Designing a minibinder against a DUF3024 protein

The target was a DUF3024 domain-containing protein from Burkholderiales. Its binding site lay mainly along a helix with a hydrophobic patch at one end and a cluster of arginines at the other.

Target sequence: MMRPTTRLGGHDLRDGVRGPHDAWPDDGPVADFTQHRIERALRDRVRYRYVRPRVEREPDGYRIESPCCSRNVDPDGGVIDIARLARDESGLWRLHARDHATRRWVEQCASRDLTALLDILCADAARVFWP

Starting binder, a helical protein of 66 residues: NPSPREIREALYLFRQFLSFIEAVKKDEEDLEWGKNFLEKNRALFGQFYEEALREIERLLKEVRAQ

The two are predicted to dock like this:
Amino acid sequence: MMRPTTRLGGHDLRDGVRGPHDAWPDDGPVADFTQHRIERALRDRVRYRYVRPRVEREPDGYRIESPCCSRNVDPDGGVIDIARLARDESGLWRLHARDHATRRWVEQCASRDLTALLDILCADAARVFWP
Amino acid sequence: NPSPREIREALYLFRQFLSFIEAVKKDEEDLEWGKNFLEKNRALFGQFYEEALREIERLLKEVRAQ
């Protein structure tokens, strides 16, 4: 690439490949537009509307957790994992559901279009994210 | 006088902001959040502030006309 770099540094990259937390350096204001998009999209979820999910940052993505509304998963309503979104260096997002019996993440789908994945998560047509 | 690092950081923020407002351009509430972020962080956008403002104002006009 012969053009001047058009990116400003966080601690990891100036140009090209970055994690989903391409946010401002640690010692300045943190701009996390992706976290905002996820939080806003969760307002359109079909189920779990009487509890408040939380979006937690991870090195390669975001994890969604919520107070549980399922008697079979956590009858006391404790916090459970709902979903994980991870972005690789190519910009491909992978959406995972939580298998609570095995405590493993199970990939459901992948897309470069985060909005499409958020629609899938919120509609939960297969009933795999919001138990 | 901004340093080359500060210019690079402003350009990165500007490009991330443009990607964000394009992704949410159909949602007035998200665009308003974005405009507030831009205004609160004017110094960080540096030389790119005015262009960022023009772009989000254009998108706000479009979503409000729907």

At the outset, binder L13, Q16, F17, F20, W33 and F37 gathered around target F33. Binder V24 rested against target R37, while the binder's acidic D27, E29 and D30 paired with target R40. All complexes were modeled, so both structures and binding outcomes are predictions, not measurements. Each candidate was built from and compared with the template, meaning the best design up to that point.

1. E9F/V24R/D27Y was predicted to be deleterious. The binder took up a different pose, with position 9 of its first helix moving from target W24 to V30. Its new R24 formed salt bridges with target D44 and D119, while Y27 in the loop lay against target R40 and R43 without the former charge pairing. The new salt bridges apparently did not make up for what was lost.

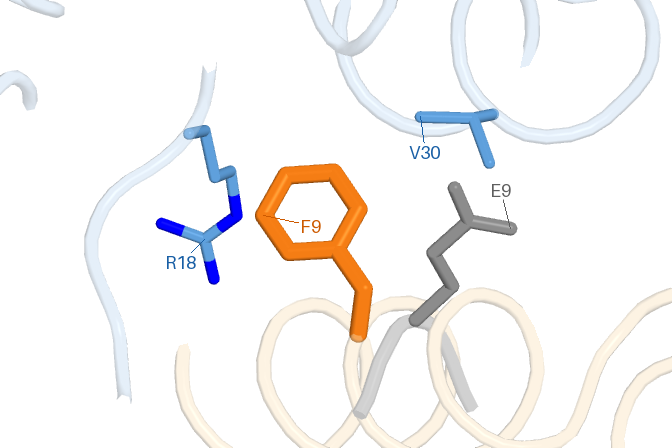
E9F is shown near target R18 and V30, with the old binder laid onto the new pose, the old side chain gray, the new one orange and target residues blue. Here and below, any dashes link polar atoms that lie close in one sampled model; some don't hold up in repeat predictions, and the text doesn't count them.

2. R5E/F20L/N41S was predicted to be strongly deleterious, and the binder could not be placed reliably. Binder R5 and N41 had made no lasting contact, whereas F20 in the first helix had spanned target F33, H36 and R37. Leucine is hydrophobic but lacks a broad, flat ring, which made F20L the likeliest cause.

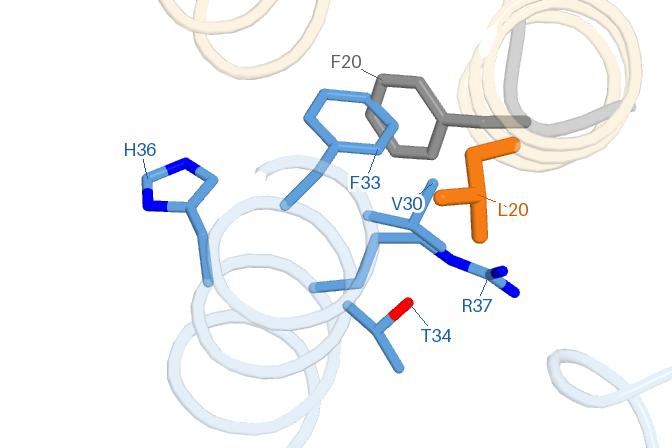
F20L is shown with target V30, F33, T34, H36 and R37.

3. For E9F/F20L/F37I, the prediction was also strongly deleterious. No dependable complex emerged. Binder F20 and F37 had approached target F33 from the first and second helices, so replacing both rings with aliphatic groups may have dismantled its pocket.

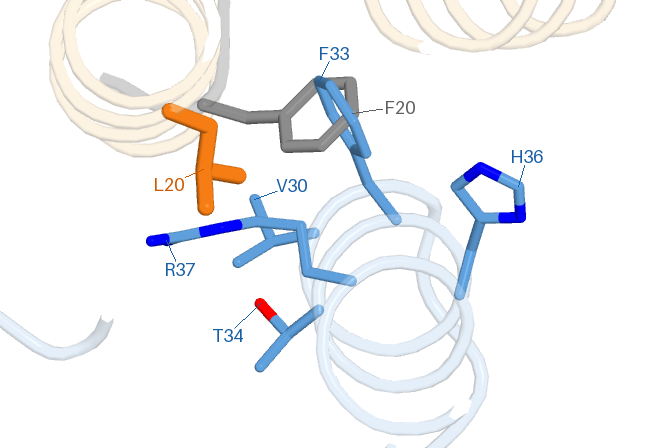
Target V30, F33, T34, H36 and R37 are drawn around F20L.

4. A10I/F20S/D27Y was predicted to be strongly deleterious, leaving the binding mode undefined. Binder A10 had no stable contact to lose. However, serine removed the large hydrophobic surface at position 20, and tyrosine removed a charge facing target R40, so both parts of the interface probably suffered.

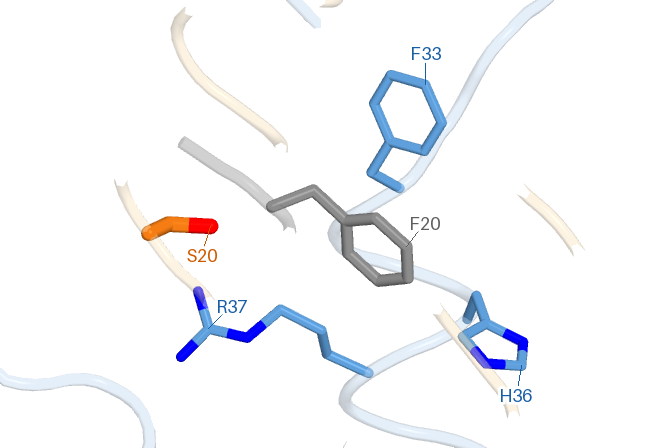
F20S is shown with target F33, H36 and R37, with the variant laid onto the earlier pose.

5. A strongly deleterious effect was predicted for Y12D/D27F/L44Y. Binder Y12 had lacked a steady partner, and L44 in the second helix had only grazed target P29. The clearest chemical loss was the salt bridge from binder D27 to target R40, but without a reliable pose the cause remained uncertain.

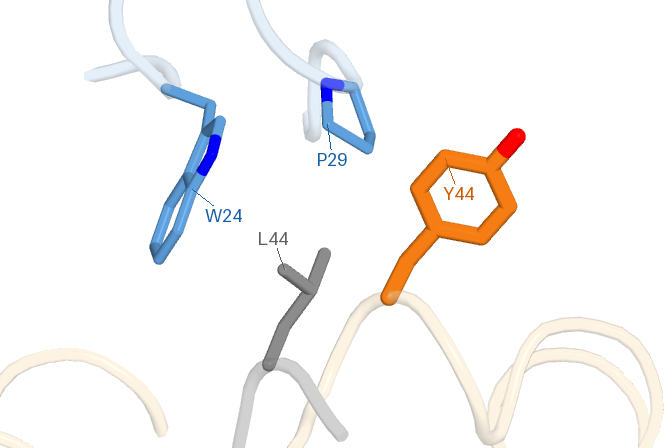
L44Y is shown near target W24 and P29, with the variant laid onto the earlier pose.

6. D27E/E29W/W33Y was likewise predicted to be strongly deleterious and gave no trustworthy placement. In the binder's second helix, E29 had paired with target R40 and R43, and W33 had covered target F33 and H36. Losing that charge, shrinking that ring and lengthening the loop's acidic side chain could each have contributed.

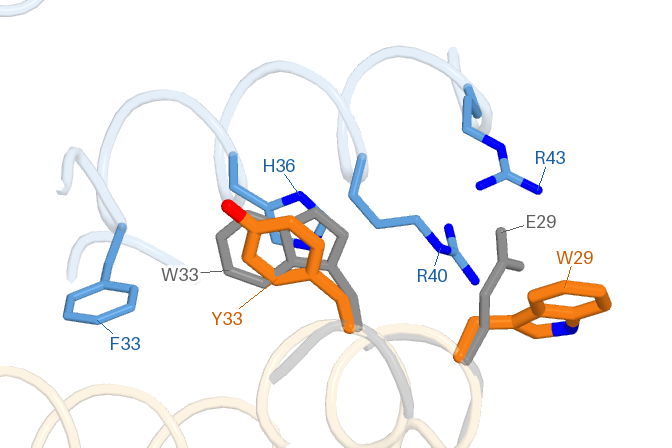
W33Y/E29W is shown with target F33, H36, R40 and R43, with the variant laid onto the earlier pose.

7. E9R/Y12K/K61R was predicted to be neutral, and the template was kept. In a shifted pose, binder position 9 exchanged its contact with target W24 for a glancing one with target D26. Binder K12 came near the similarly charged target R18, while R61 in the third helix made no lasting contact. None of the new side chains appeared to add a firm attraction.

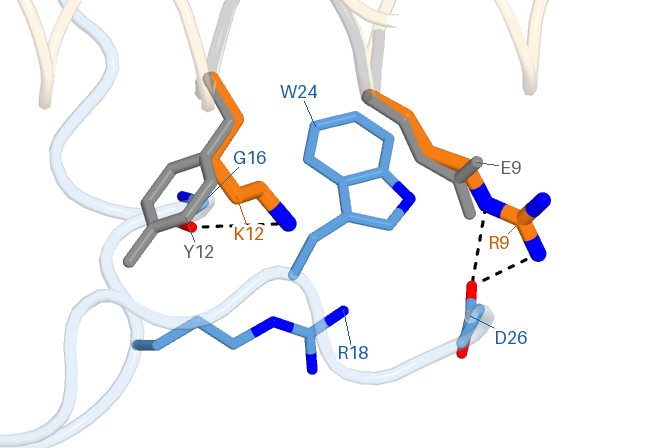
Y12K/E9R is shown with target G16, R18, W24 and D26, with the old binder laid onto the new pose.

8. The prediction for E9S/L11N/N41W was deleterious. The binder sat differently, with its new W41 against target G28 and P29. Its S9 kept only a trace of the contact with target W24, and its N11 brushed target G16 and V17. The bulky tryptophan found a surface, but perhaps in a less favorable overall arrangement.

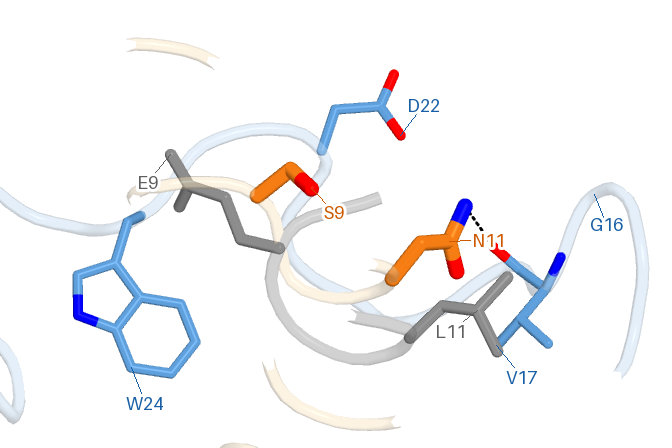
L11N/E9S is shown with target G16, V17, D22 and W24, with the old binder laid onto the new pose.

9. E9R/Y12K/D30S was predicted to be strongly beneficial and became the template. The pose shifted, with binder R9 only grazing target D26 and binder K12 lacking a steady partner. In the second helix, S30 gave up aspartate's salt bridge to target R40, but kept the hydrogen bond to target H36 and settled against that residue. Since the neutral candidate 7 also carried E9R/Y12K, D30S was the probable source of the gain. A small, uncharged hydroxyl may have fitted beside the histidine better than a carboxylate.

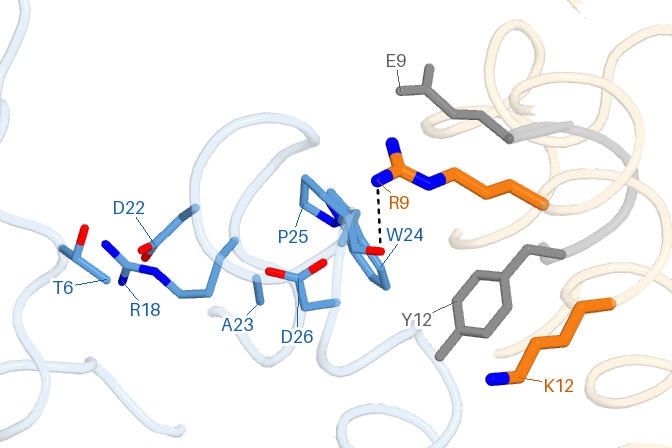
Y12K/E9R is shown with target residues including R18, D22, W24 and D26.

10. Against this new template, R9F/A23E/S30Y was predicted to be strongly deleterious. Yet binder F9 lay against target R18, G19, P20 and V30, binder E23 formed a salt bridge with target R37, and binder K12 bonded to the backbone of target D26. Binder Y30 contacted target H36 and R40 but lost serine's hydrogen bond. That loss, or the ring's bulk, may have outweighed the added contacts.

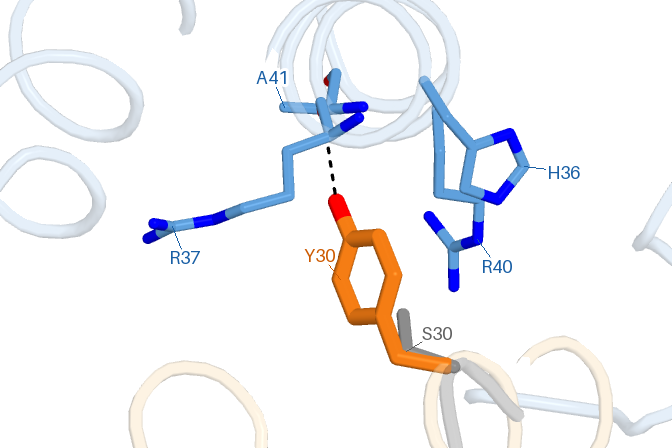
S30Y is shown with target H36, R37, R40 and A41, with the old binder laid onto the new pose.

11. R9E/Q16E/S30D was predicted to be deleterious. Binder E9 had no stable partner, and E16 stayed on target F33 but lost glutamine's contact with target V30, placing a charge beside a hydrophobic patch. Binder D30 recovered its salt bridge to target R40. The result was consistent with a preference for serine there, although the three effects could not be separated.

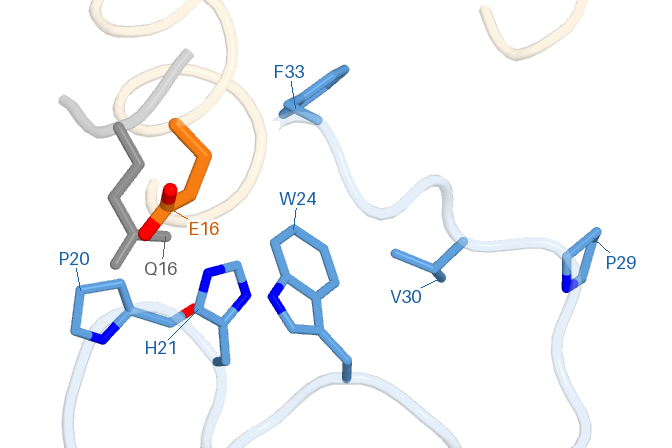
Q16E is shown with target P20, H21, W24, P29, V30 and F33.

12. Q16M/D27K/L44F gave a strongly deleterious prediction. Binder M16 preserved the contacts with target V30 and F33, and binder F44 and R9 both reached target W24. In the loop, K27 lost the salt bridge to target R40. Reversing a charge near the arginine cluster was the most plausible liability.

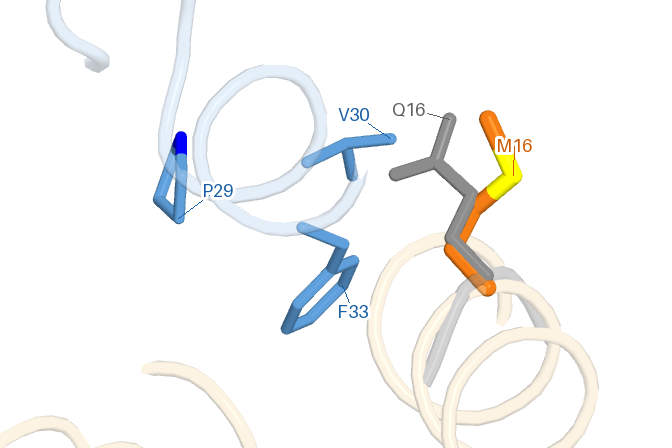
Q16M is shown beside target P29, V30 and F33.

13. R9F/V24L/L44M was also predicted to be strongly deleterious. Binder F9 leaned on target W24, L24 retained valine's contact with target R37, and M44 skimmed target P25. As the pose shifted, binder A23 and D27 gained packing contacts, but binder E29 lost its salt bridge to target R40. The mutations may therefore have acted indirectly, by disturbing a charge pair elsewhere.

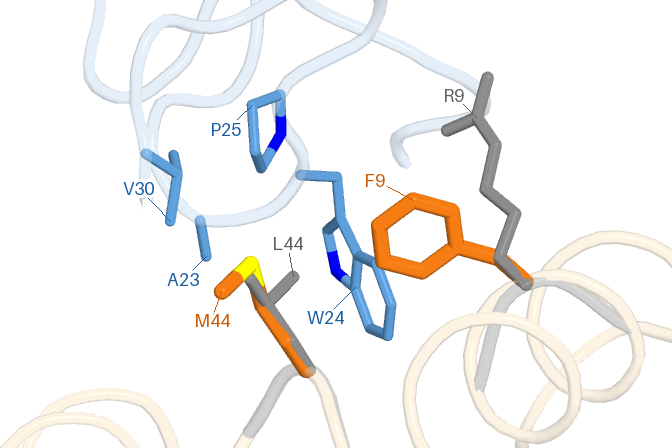
R9F/L44M is shown with target A23, W24, P25 and V30, with the old binder laid onto the new pose.

14. For E6S/S30D/W33F, the predicted effect was strongly deleterious, with no credible bound arrangement. Binder E6 had made no lasting contact, but binder W33 had stretched across target D32, F33 and H36. Because candidate 11 had retained a pose despite S30D, the smaller ring at position 33 was the likelier reason for losing it here.

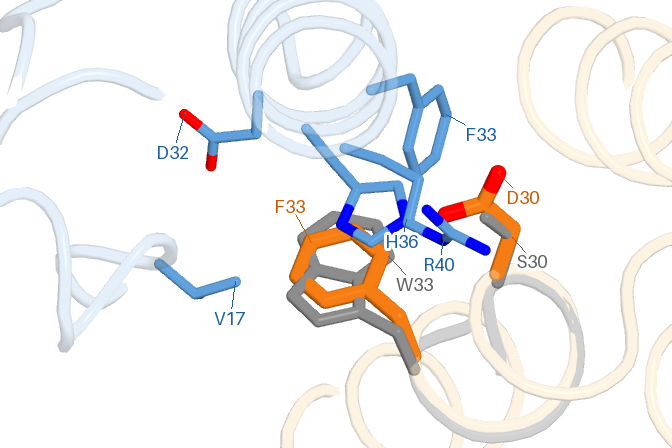
W33F/S30D is shown with target D32, F33, H36 and R40, with the variant laid onto the earlier pose.

15. Q16M/V24I/S30M was predicted to be deleterious. Binder I24 stayed against target R37, while M16 kept target F33 but lost target V30. Binder M30 extended over target H36, R37 and R40 without serine's hydrogen bond, and binder F20 lost touch with target H36. The longer side chain at position 30 may have pushed the histidine and that ring apart.

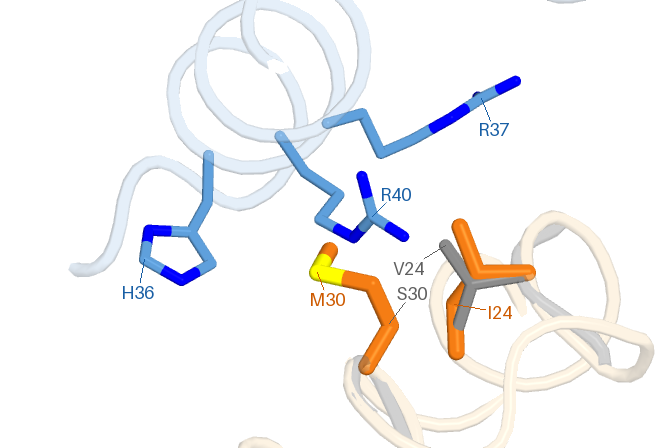
S30M/V24I is shown with target H36, R37 and R40, with the old binder laid onto the new pose.

16. A strongly deleterious outcome was predicted for F20W/D27T/L44F, and its pose was unresolved. Binder L44 had no steady contact in the template. Tryptophan may have been too large for the space binder F20 occupied against target F33, H36 and R37, and threonine could not maintain the loop's salt bridge to target R40.

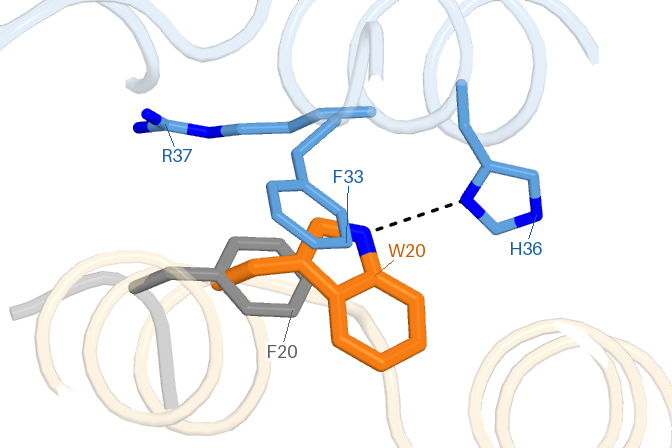
F20W is shown with target F33, H36 and R37.

17. Q16A/S19E/N41K was predicted to be beneficial and was carried forward as the template. Despite its size, binder A16 still contacted target V30 and F33, and in the shifted pose binder F37 gained a contact with target D32. Alanine favors helices and may have let the hydrophobic surfaces fit more closely. Binder E19 and K41 had no steady target partners, but indirect contributions from them could not be excluded.

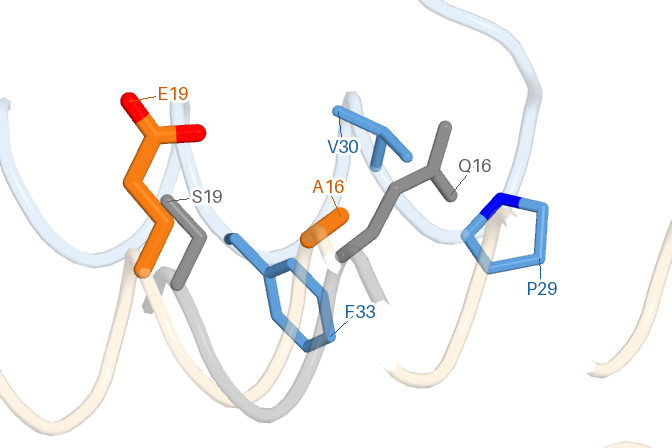
Q16A/S19E is shown with target P29, V30 and F33.

18. K12R/A16E/A23L was predicted to be deleterious. In the template, binder K12 had formed a salt bridge with target D27, which R12 did not reproduce in the candidate's different pose. Binder L23 pressed more fully against target R37, but E16 lost target V30 while staying on target F33. As in candidate 11, a carboxylate seemed poorly suited to this nonpolar patch.

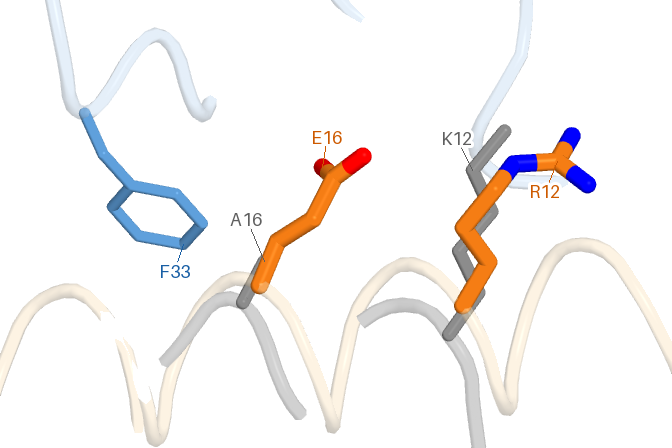
A16E/K12R is shown with target F33, with the old binder laid onto the new pose.

The best design overall was candidate 17, carrying E9R/Y12K/Q16A/S19E/D30S/N41K. Together, these mutations were predicted to be strongly beneficial relative to the start, and the interface was modeled with confidence.

Final sequence: NPSPREIRRALKLFRAFLEFIEAVKKDEESLEWGKNFLEKKRALFGQFYEEALREIERLLKEVRAQ

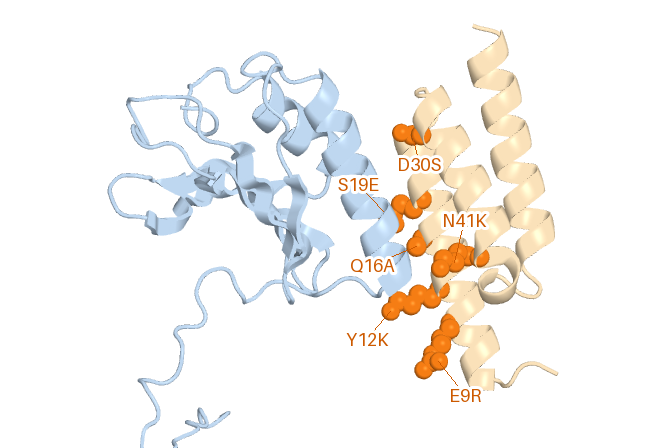
The whole final complex is shown with the target pale blue, the binder pale orange and the side chains that differ from the start as orange spheres.

Against this target, the predictions favored a hydrophobic pocket around target F33, built from binder L13, A16, F17, F20, W33 and F37. Every candidate that altered binder F20 or W33 lost a reliable pose, even with an aromatic replacement, although other mutations were always present. Small side chains were favored beside those rings: alanine at position 16, facing target V30 and F33, and serine at position 30, hydrogen bonded to target H36.

Around that core, the predictions favored valine at position 24 against target R37, along with complementary charges: binder D27 and E29 toward target R40, binder E29 also toward target R43, and binder K12 toward target D27. They disfavored candidates that replaced those binder acids, put glutamate or methionine at position 16, or added bulk at position 30. Extra hydrophobic contacts at the rim, from positions 9, 41 or 44, never accompanied a predicted gain.